Engineer: The target is a DUF2171 domain-containing protein from Novosphingobium ginsenosidimutans: MGGEPGQQGSLGEQIREHMRVVDAEGTQIGTVDSFENDQIKLTRSGSSDGEHHYLPIDRVAGIEGETIRLHETGQSVFGNNGS

The starting binder is a nanobody: QVQLVESGGGLVQAGGSLRLSCGASGTDFIFDFNGWYRQASGKQRELVASIFSSGNTLYADSVKGRFTISRDNAKNTVYLQMNSLKPEDTAVYYCKAVDYPPHGAVDYWGQGTQVTVSS

Predicted structure:
């Protein structure tokens, strides 16, 4: 699985398969499977219910190395308003 | 009340440029996320470019190298500079902003502005 070469839109090129996703407190909530449109798809193996979860890109606070940090904790990290 | 208002859309020849603006009113705070989305006729809405309060940006592959998102915090305005426009860039462009109050994210959307690129 190849990444895109070059330097354009730094955040989009930094989101890659296998990156860890942590909440605002540093707790790992999943691992990146893919980036689709404005959604980060998390792997099934990293979820508690065995299903892919989707994380809207607008929940991302920053990226450090292979780790994506989110603004929030708990279920609100997935961008639903309580569902 | 927070309102987002897009401007700068219009008709342009292929190879031309446009600059879209998204002004925010009803607030004096800086959004944590600003994004431009577009929806062409018969297609799903897609993210075009986004900018975070950190300054990090993200672009769709189809616009990389041609479009630049920027933010002027003093004017509470986000811009999308669109260069080397192609007919496939024809769409309604929407701006989005997200704020993180203590109890979760609040999303704001503009009404959209039409961009039409003629060959």
């Amino acid at each position: 699985m190849g990444g895109e070469p070059g330097q354009q839109g730094s955040l989009g090129e930094q989101i890659r398969e296998h990156m860890r996703v942590v909440d605002a407190e540093g707790t790992q909530i999943g691992t990146v499977d893919s980036f689709e449109n404005d959604q980060i798809k998390l792997t099934r193996s990293g979820s508690s219910d065995g299903e892919h979860h989707y994380l809207p890109i607008d929940r991302v606070a920053g990226i450090e190395g292979e780790t994506i940090r989110l603004h929030e904790t708990g279920q609100s990290v997935f961008g639903n308003n309580g569902s | 009340q927070v309102q987002l208002v897009e401007s700068g859309g219009g008709l342009v020849q292929a190879g031309g440029s446009l600059r879209l603006s998204c002004g925010a009113s009803g607030t004096d705070f800086i959004f944590d996320f600003n994004g431009w989305y577009r929806q062409a006729s018969g297609k799903q809405r897609e993210l075009v470019a986004s900018i975070f309060s950190s300054g990090n940006t993200l672009y769709a592959d189809s616009v990389k190298g041609r479009f630049t998102i920027s933010r002027d915090n003093a004017k509470n305005t986000v811009y999308l500079q669109m260069n080397s426009l192609k007919p496939e860039d024809t769409a309604v462009y929407y701006c989005k902003a997200v704020d993180y109050p203590p109890h979760g994210a609040v999303d704001y959307w503009g009404q959209g502005t039409q961009v039409t690129v003629s060959s």

How does it sit?

Analyst: Every structure and binding change here is computed, not observed. Numbering is sequential along each chain, not an antibody scheme. The binder's Phe33, Phe52 and Leu58 gather around target Ile57, while its Lys96, Val98 and Tyr100 meet target Asp58. Framework residues reach target Asn37, Asp38 and Glu13.

Engineer: Take S53L+V98I. Binder Ser53 has no stable contact, and Val98 rests against target Asp58. Is predicted binding stronger or weaker?

Analyst: Weaker. The model cannot place this mutant reliably, so contacts offer no explanation.

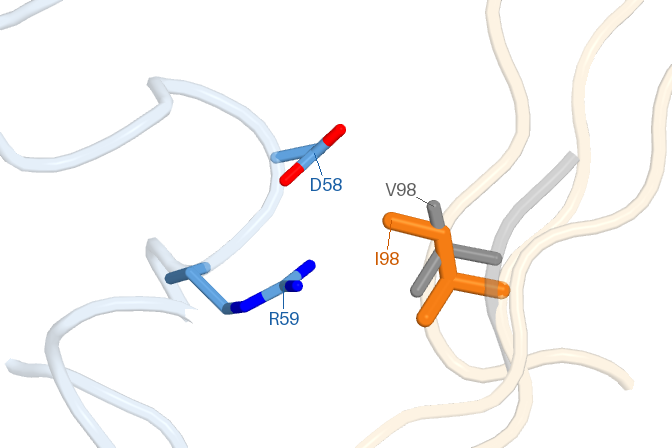
V98I beside target Asp58 and Arg59, with the old side chain gray, the new one orange and target residues blue. Here and below, any dashes link polar atoms that lie close in one sampled model; the discussion ignores those that don't recur across predictions.

Engineer: In S50M+F52L+P101G, binder Ser50 and Pro101 have no lasting contacts, and Phe52 touches target Ile57 and Val60. Is modelled binding worse or better?

Analyst: Far better, and this becomes the working design. The pose shifts: Met50 and Leu47 meet target Ile57, Leu52 meets Val60 and Gly62, and binder Ser53 pairs backbones with target Ala61. Gly101 stays free. Flexible aliphatic side chains may fit this hydrophobic patch better, though no substitution can be credited alone.

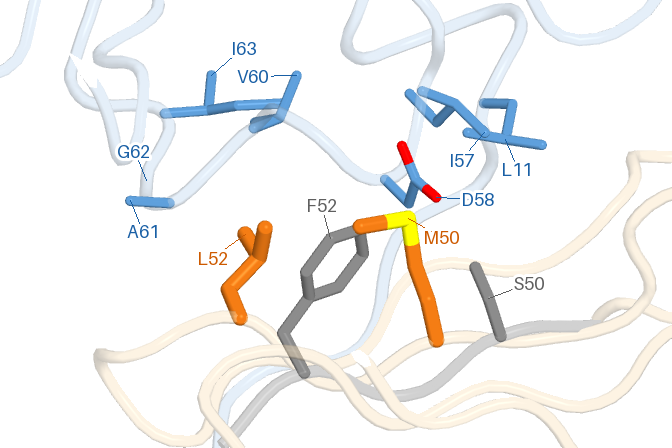
F52L and S50M near target Ile57, Val60 and Gly62.

Engineer: What's the likely effect of F33W+Y59L? Binder Phe33 touches target Asp58; Tyr59 lies against Gln8 and forms backbone hydrogen bonds with Gly9 and Leu11.

Analyst: Likely a large loss, with no dependable pose. Tryptophan may be too bulky, or leucine may support the backbone pairing poorly.

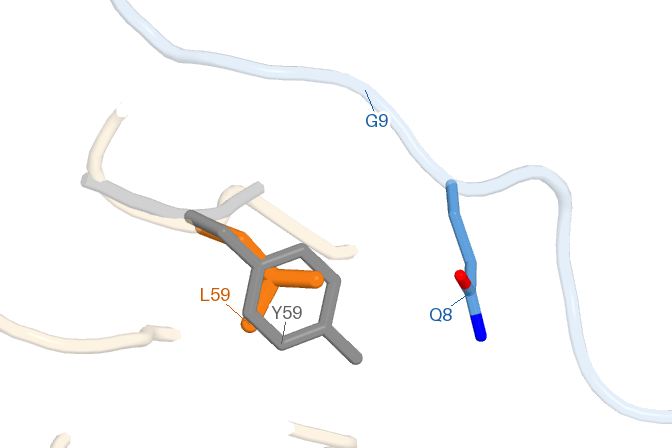
Y59L, overlaid on the earlier pose, near target Gln8 and Gly9.

Engineer: Judge S54L+D107T. Binder Ser54 grazes target Ala61, and Asp107 sits near the similarly charged Asp58. Does predicted binding drop?

Analyst: Yes, it drops. Leu54 bonds to Ala61's backbone and touches Gly62, and Thr107 removes the repulsion. But binder Asn56 loses target Gln7, which may outweigh those gains.

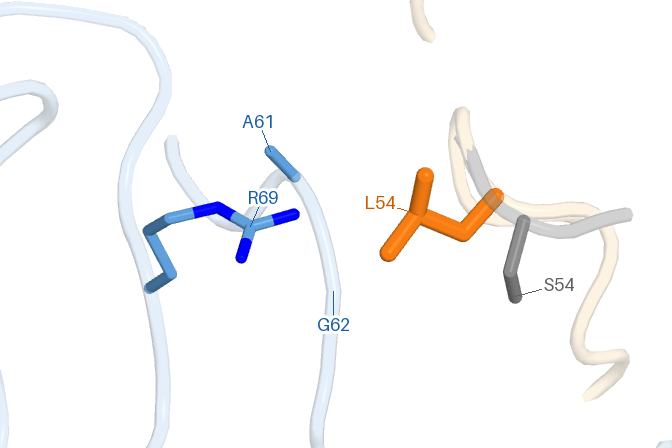
S54L near target Ala61 and Gly62.

Engineer: In D32Y+L58G+K96Y, binder Asp32 brushes target His71, Leu58 contacts Gly9, Leu11 and Gln14, and Lys96 forms a salt bridge with Asp58. Does modelled binding improve?

Analyst: No, it declines sharply, and placement is uncertain. Removing both a hydrophobic side chain and a charge partner is a plausible cause.

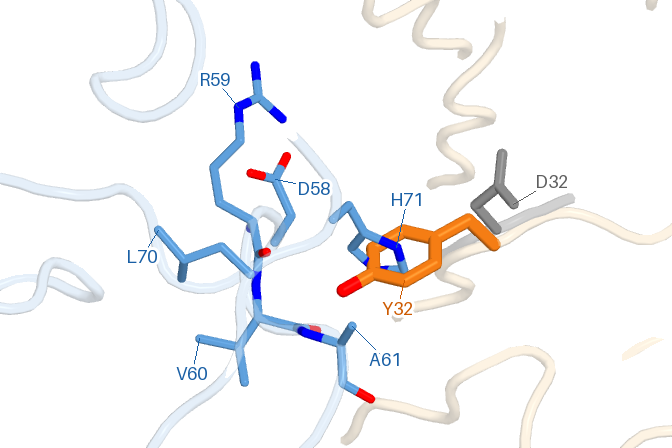
D32Y, overlaid on the earlier pose, near target Ala61 and His71.

Engineer: F33V+L58V shrinks the binder residues facing target Asp58 and the Gly9, Leu11 and Gln14 patch. Stronger or weaker in the prediction?

Analyst: Much weaker. Val33 still touches Asp58, but Val58 keeps only Leu11, and binder Leu47 leaves target Ile57. Valine may be too short to fill the interface.

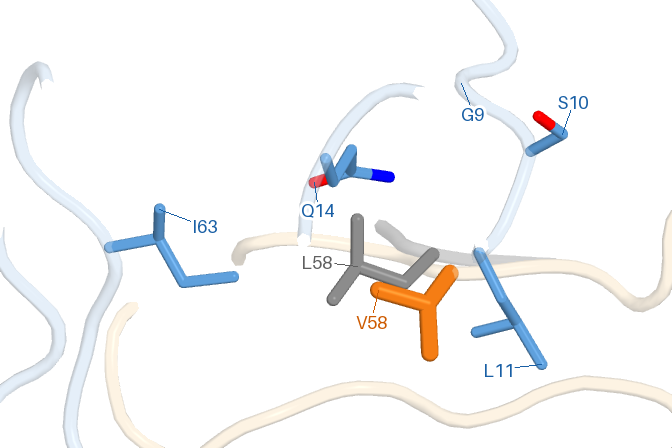
L58V near target Gly9, Leu11 and Gln14.

Engineer: Consider F33Y+S53R+T57A. Binder Phe33 meets target Asp58, Ser53 hydrogen-bonds to Ala61, and Thr57 pairs backbones with Gln7 and Gly9. Is computed binding worse or better?

Analyst: Worse. Tyr33 adds contact with target Ile57, but Arg53 loses Ala61 and Ala57 only skims Gln7 and Gly9. The lost backbone bonds probably matter more.

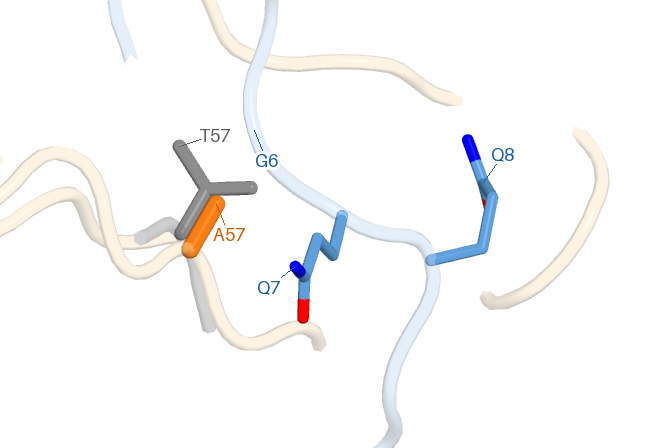
T57A near target Gly6, Gln7 and Gln8.

Engineer: What should we expect from F33K+L58K+Y59T? Binder Phe33 touches target Asp58, while Leu58 and Tyr59 line the stretch from Gln8 to Gln14.

Analyst: Likely a large loss, with no trustworthy pose. Lysine could complement Asp58, but another lysine beside hydrophobic Leu11 may be costly to bury.

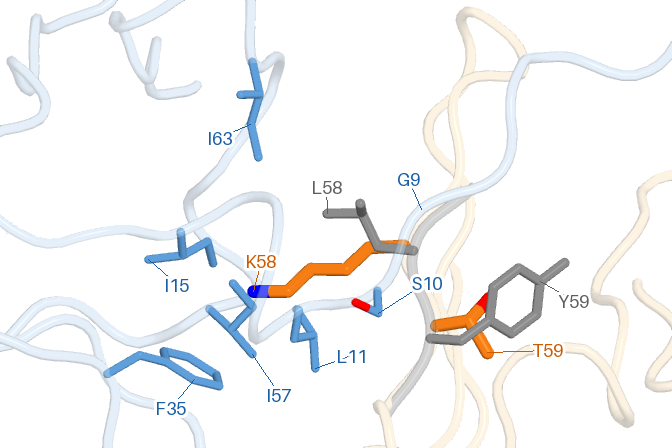
L58K and Y59T, overlaid on the earlier pose, near target Gly9 and Leu11.

Engineer: Judge T57A+V98I. Binder Thr57 pairs with target Gln7 and Gly9, and Val98 touches Asp58. Does predicted binding drop?

Analyst: No, it climbs, making this the working design. Ala57 keeps the backbone bonds, which need no threonine hydroxyl, and Ile98 stays against Asp58. Binder Leu58 gains target Ile63, perhaps improving the fit, although Asn56 loosens from Gln7. Both substitutions appear in earlier losing mutants, which casts suspicion on their partners there, especially the Ser53 replacements.

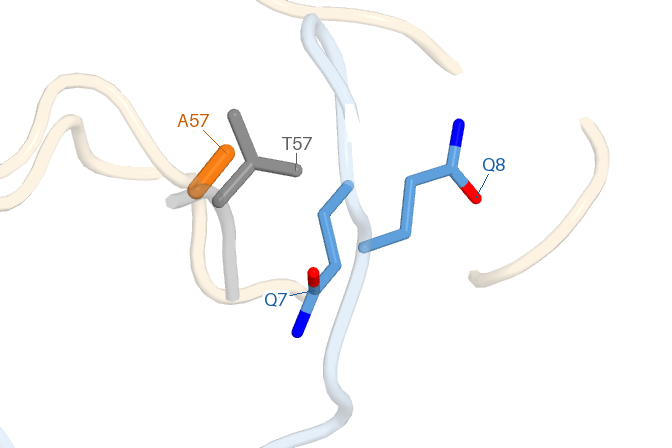
T57A near target Gln7 and Gln8.

Engineer: With F33Y+L52I, binder Phe33 starts against target Asp58, and Leu52 lightly touches Val60 through Ile63. Is modelled binding improved?

Analyst: No, it declines greatly. Tyr33 keeps Asp58 and Ile52's contacts remain faint, but the pose shifts, pulling binder Leu47 off target Leu11 and Ile57. The added hydroxyl or altered branching may disturb a close fit.

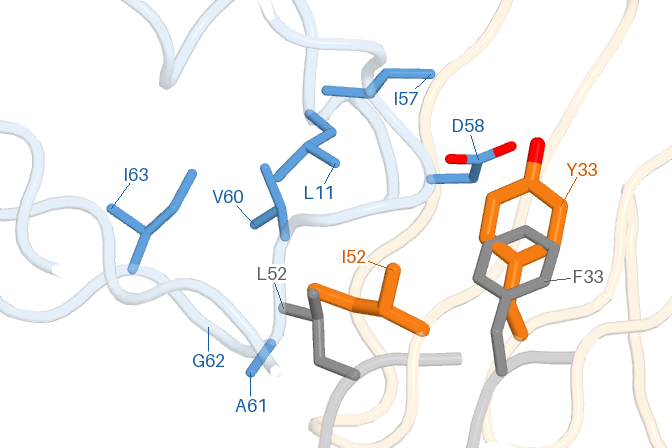
L52I and F33Y near target Ile57, Asp58 and Val60.

Engineer: In Y59M+I98R, binder Tyr59 holds target Gln8, Gly9 and Leu11, and Ile98 touches Asp58. Is predicted binding stronger or weaker?

Analyst: Far weaker. Met59 preserves those contacts, and Arg98 forms a salt bridge with Asp58. However, Arg98 also approaches target Arg59, which loses its hydrogen bond to binder Tyr100. Repulsion may cancel the benefit of the bridge.

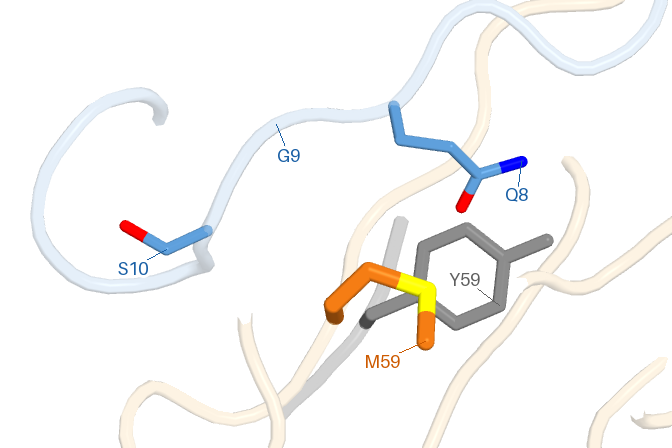
Y59M near target Gln8, Gly9 and Ser10.

Engineer: L52S+N56Y+G104T changes binder residues in light contact with the target's Val60 stretch, Gln7 and Glu72, respectively. Worse or better in the model?

Analyst: Far worse. Tyr56 hydrogen-bonds to target Gln14 and meets Gly62 and Ile63, but Ser52 makes only faint contacts, Thr104 makes none, and binder Ser53 loses Ala61. Leu52 may support that pairing despite its light touch.

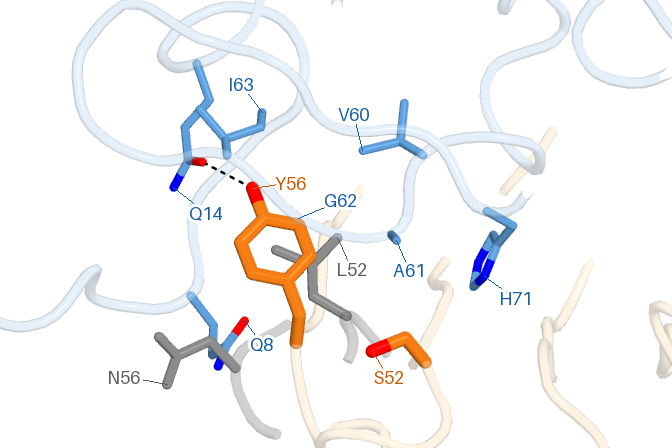
N56Y and L52S near target Gln14, Ala61 and Ile63.

Engineer: What's the likely effect of Y59N+G104H+D107E? Binder Tyr59 pairs with target Gly9 and Leu11; Gly104 brushes Glu72, and Asp107 brushes Arg59.

Analyst: Likely a large loss. The pose shifts, Asn59 loses the backbone bonds, His104 finds no partner, and Glu107 nears target Glu72. Lost pairing and repulsion could both contribute.

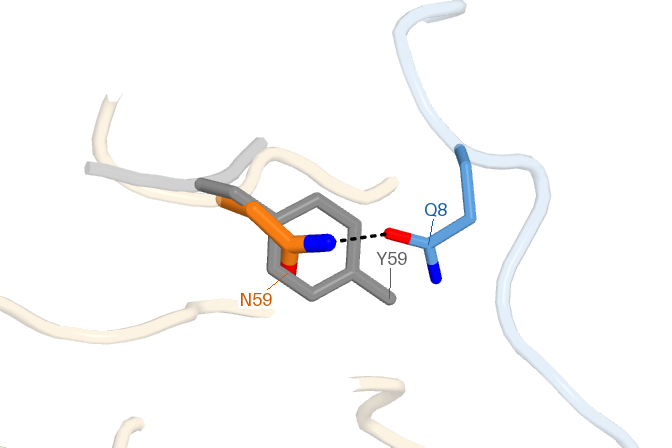
Y59N near target Gln8, with the old binder overlaid on the new pose.

Engineer: Judge L52M+L58R+Y100F. Binder Leu52 skims the target's Val60 stretch, Leu58 touches Leu11 and Ile63, and Tyr100 hydrogen-bonds to Asp58 and Arg59. Does computed binding drop?

Analyst: Yes, steeply, and no reliable pose emerges. Arginine brings charge to a hydrophobic patch and phenylalanine lacks tyrosine's hydroxyl; either could hurt.

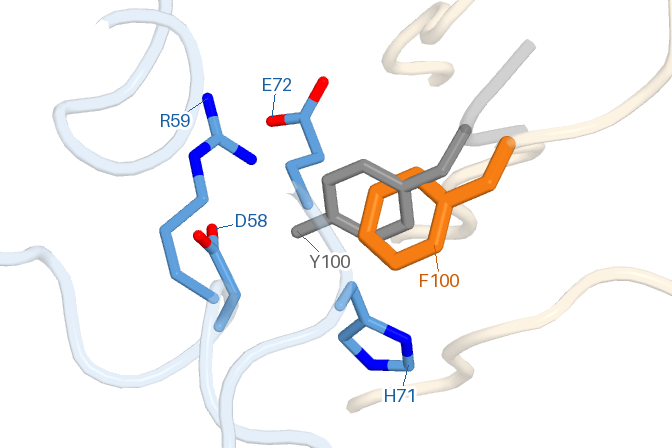
Y100F, overlaid on the earlier pose, near target Asp58, Arg59, His71 and Glu72.

Engineer: In M50S+A105N, binder Met50 rests on target Ile57, and Ala105 grazes Arg59 and Glu72. Does predicted binding improve?

Analyst: No, it declines heavily, with placement unresolved. Restoring serine probably leaves Ile57 less covered, though Asn105 may share the blame.

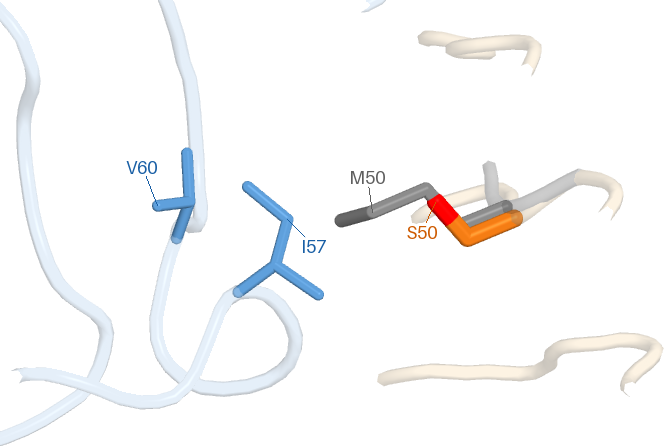
M50S, overlaid on the earlier pose, near target Ile57 and Val60.

Engineer: For L58K+I98R, binder Leu58 contacts target Gly9, Leu11, Gln14 and Ile63, and Ile98 contacts Asp58. Is modelled binding stronger or weaker?

Analyst: Much weaker, without a credible pose. Both hydrophobic side chains become positive, which may suit neither Leu11 nor the neighbourhood of target Arg59.

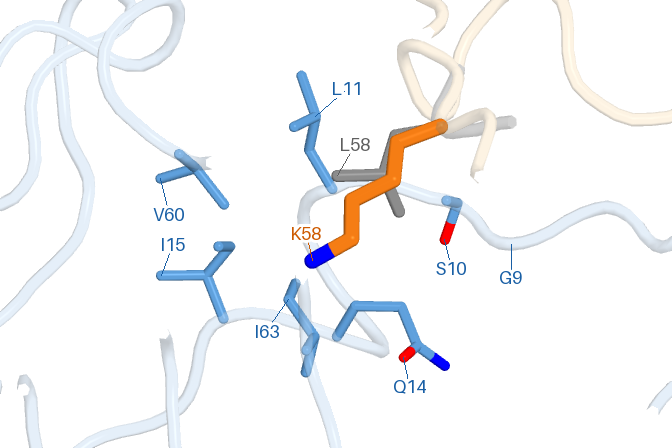
L58K, overlaid on the earlier pose, near target Leu11, Gln14 and Ile63.

Engineer: With M50Q+A57L, binder Met50 starts against target Ile57, and Ala57 pairs with Gln7 and Gly9. Is predicted binding worse or better?

Analyst: Far worse, and the binder cannot be placed with confidence. Glutamine may be too polar for Ile57, or leucine may crowd the paired backbones.

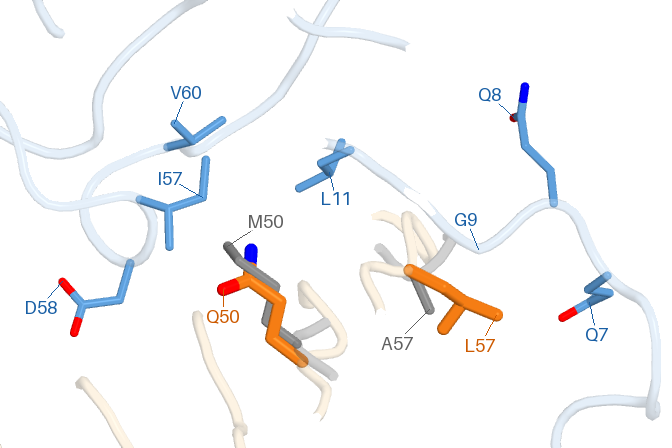
M50Q and A57L, overlaid near target Gln7, Gly9 and Ile57.

Engineer: What's the likely effect of N56K+D107Y? Binder Asn56 only brushes target Gln7, as Asp107 does Arg59.

Analyst: Likely a large loss, with no settled pose. Such faint original contacts don't explain it.

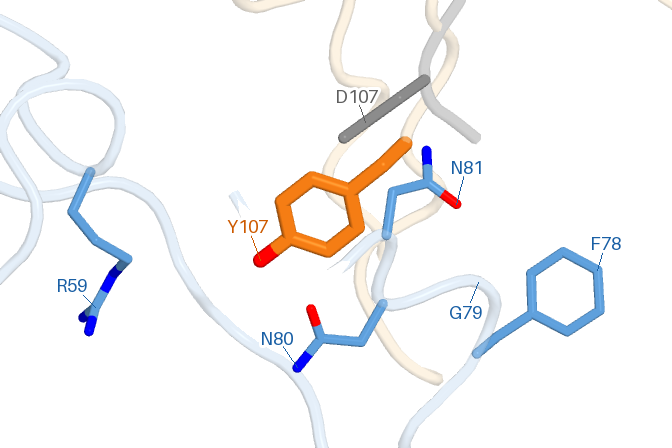
D107Y near target Arg59 and Phe78.

Engineer: Which design comes out best?

Analyst: The one carrying S50M+F52L+T57A+V98I+P101G, with a confidently modelled interface and far better predicted binding than the start: QVQLVESGGGLVQAGGSLRLSCGASGTDFIFDFNGWYRQASGKQRELVAMILSSGNALYADSVKGRFTISRDNAKNTVYLQMNSLKPEDTAVYYCKAIDYGPHGAVDYWGQGTQVTVSS

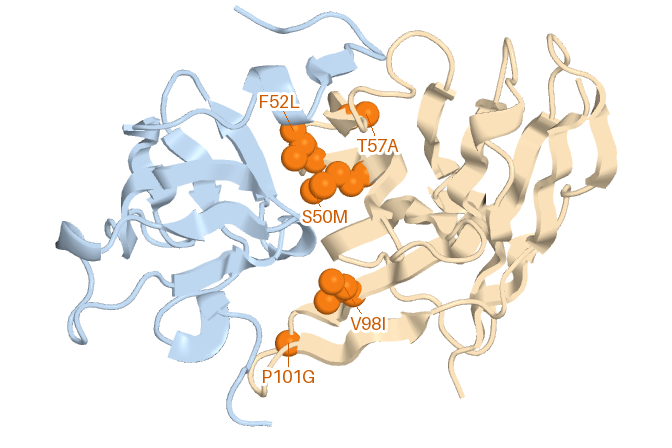
The final complex, target pale blue and binder pale orange, with side chains that differ from the start as orange spheres.

Engineer: So what does this target want from a binder?

Analyst: The predictions favor backbone pairing beside hydrophobic contact. Binder Ala57 and Tyr59 pair with target Gln7, Gly9 and Leu11, and a small serine at binder position 53 pairs with Ala61. Leu47, Met50 and Leu58 cover the target's Leu11, Ile57 and Ile63, favoring long nonpolar side chains, with Leu52 alongside.

Around target Asp58, they favor Phe33 and Ile98 for close contact, Lys96 for the salt bridge, and Tyr37 and Tyr100 for hydrogen bonds, with Tyr100 also engaging Arg59. Binder Asp61 bonds to target Ser10, and Lys64 complements Glu13.

The changes to avoid are shrinking or charging binder Leu58, making position 50 polar, putting arginine at 98, enlarging Ser53, and replacing Phe33, Leu52 or Tyr59. These warnings are inferences from combined substitutions, but new contacts repeatedly fail to improve predicted binding when the existing backbone bonds or hydrophobic contacts are lost.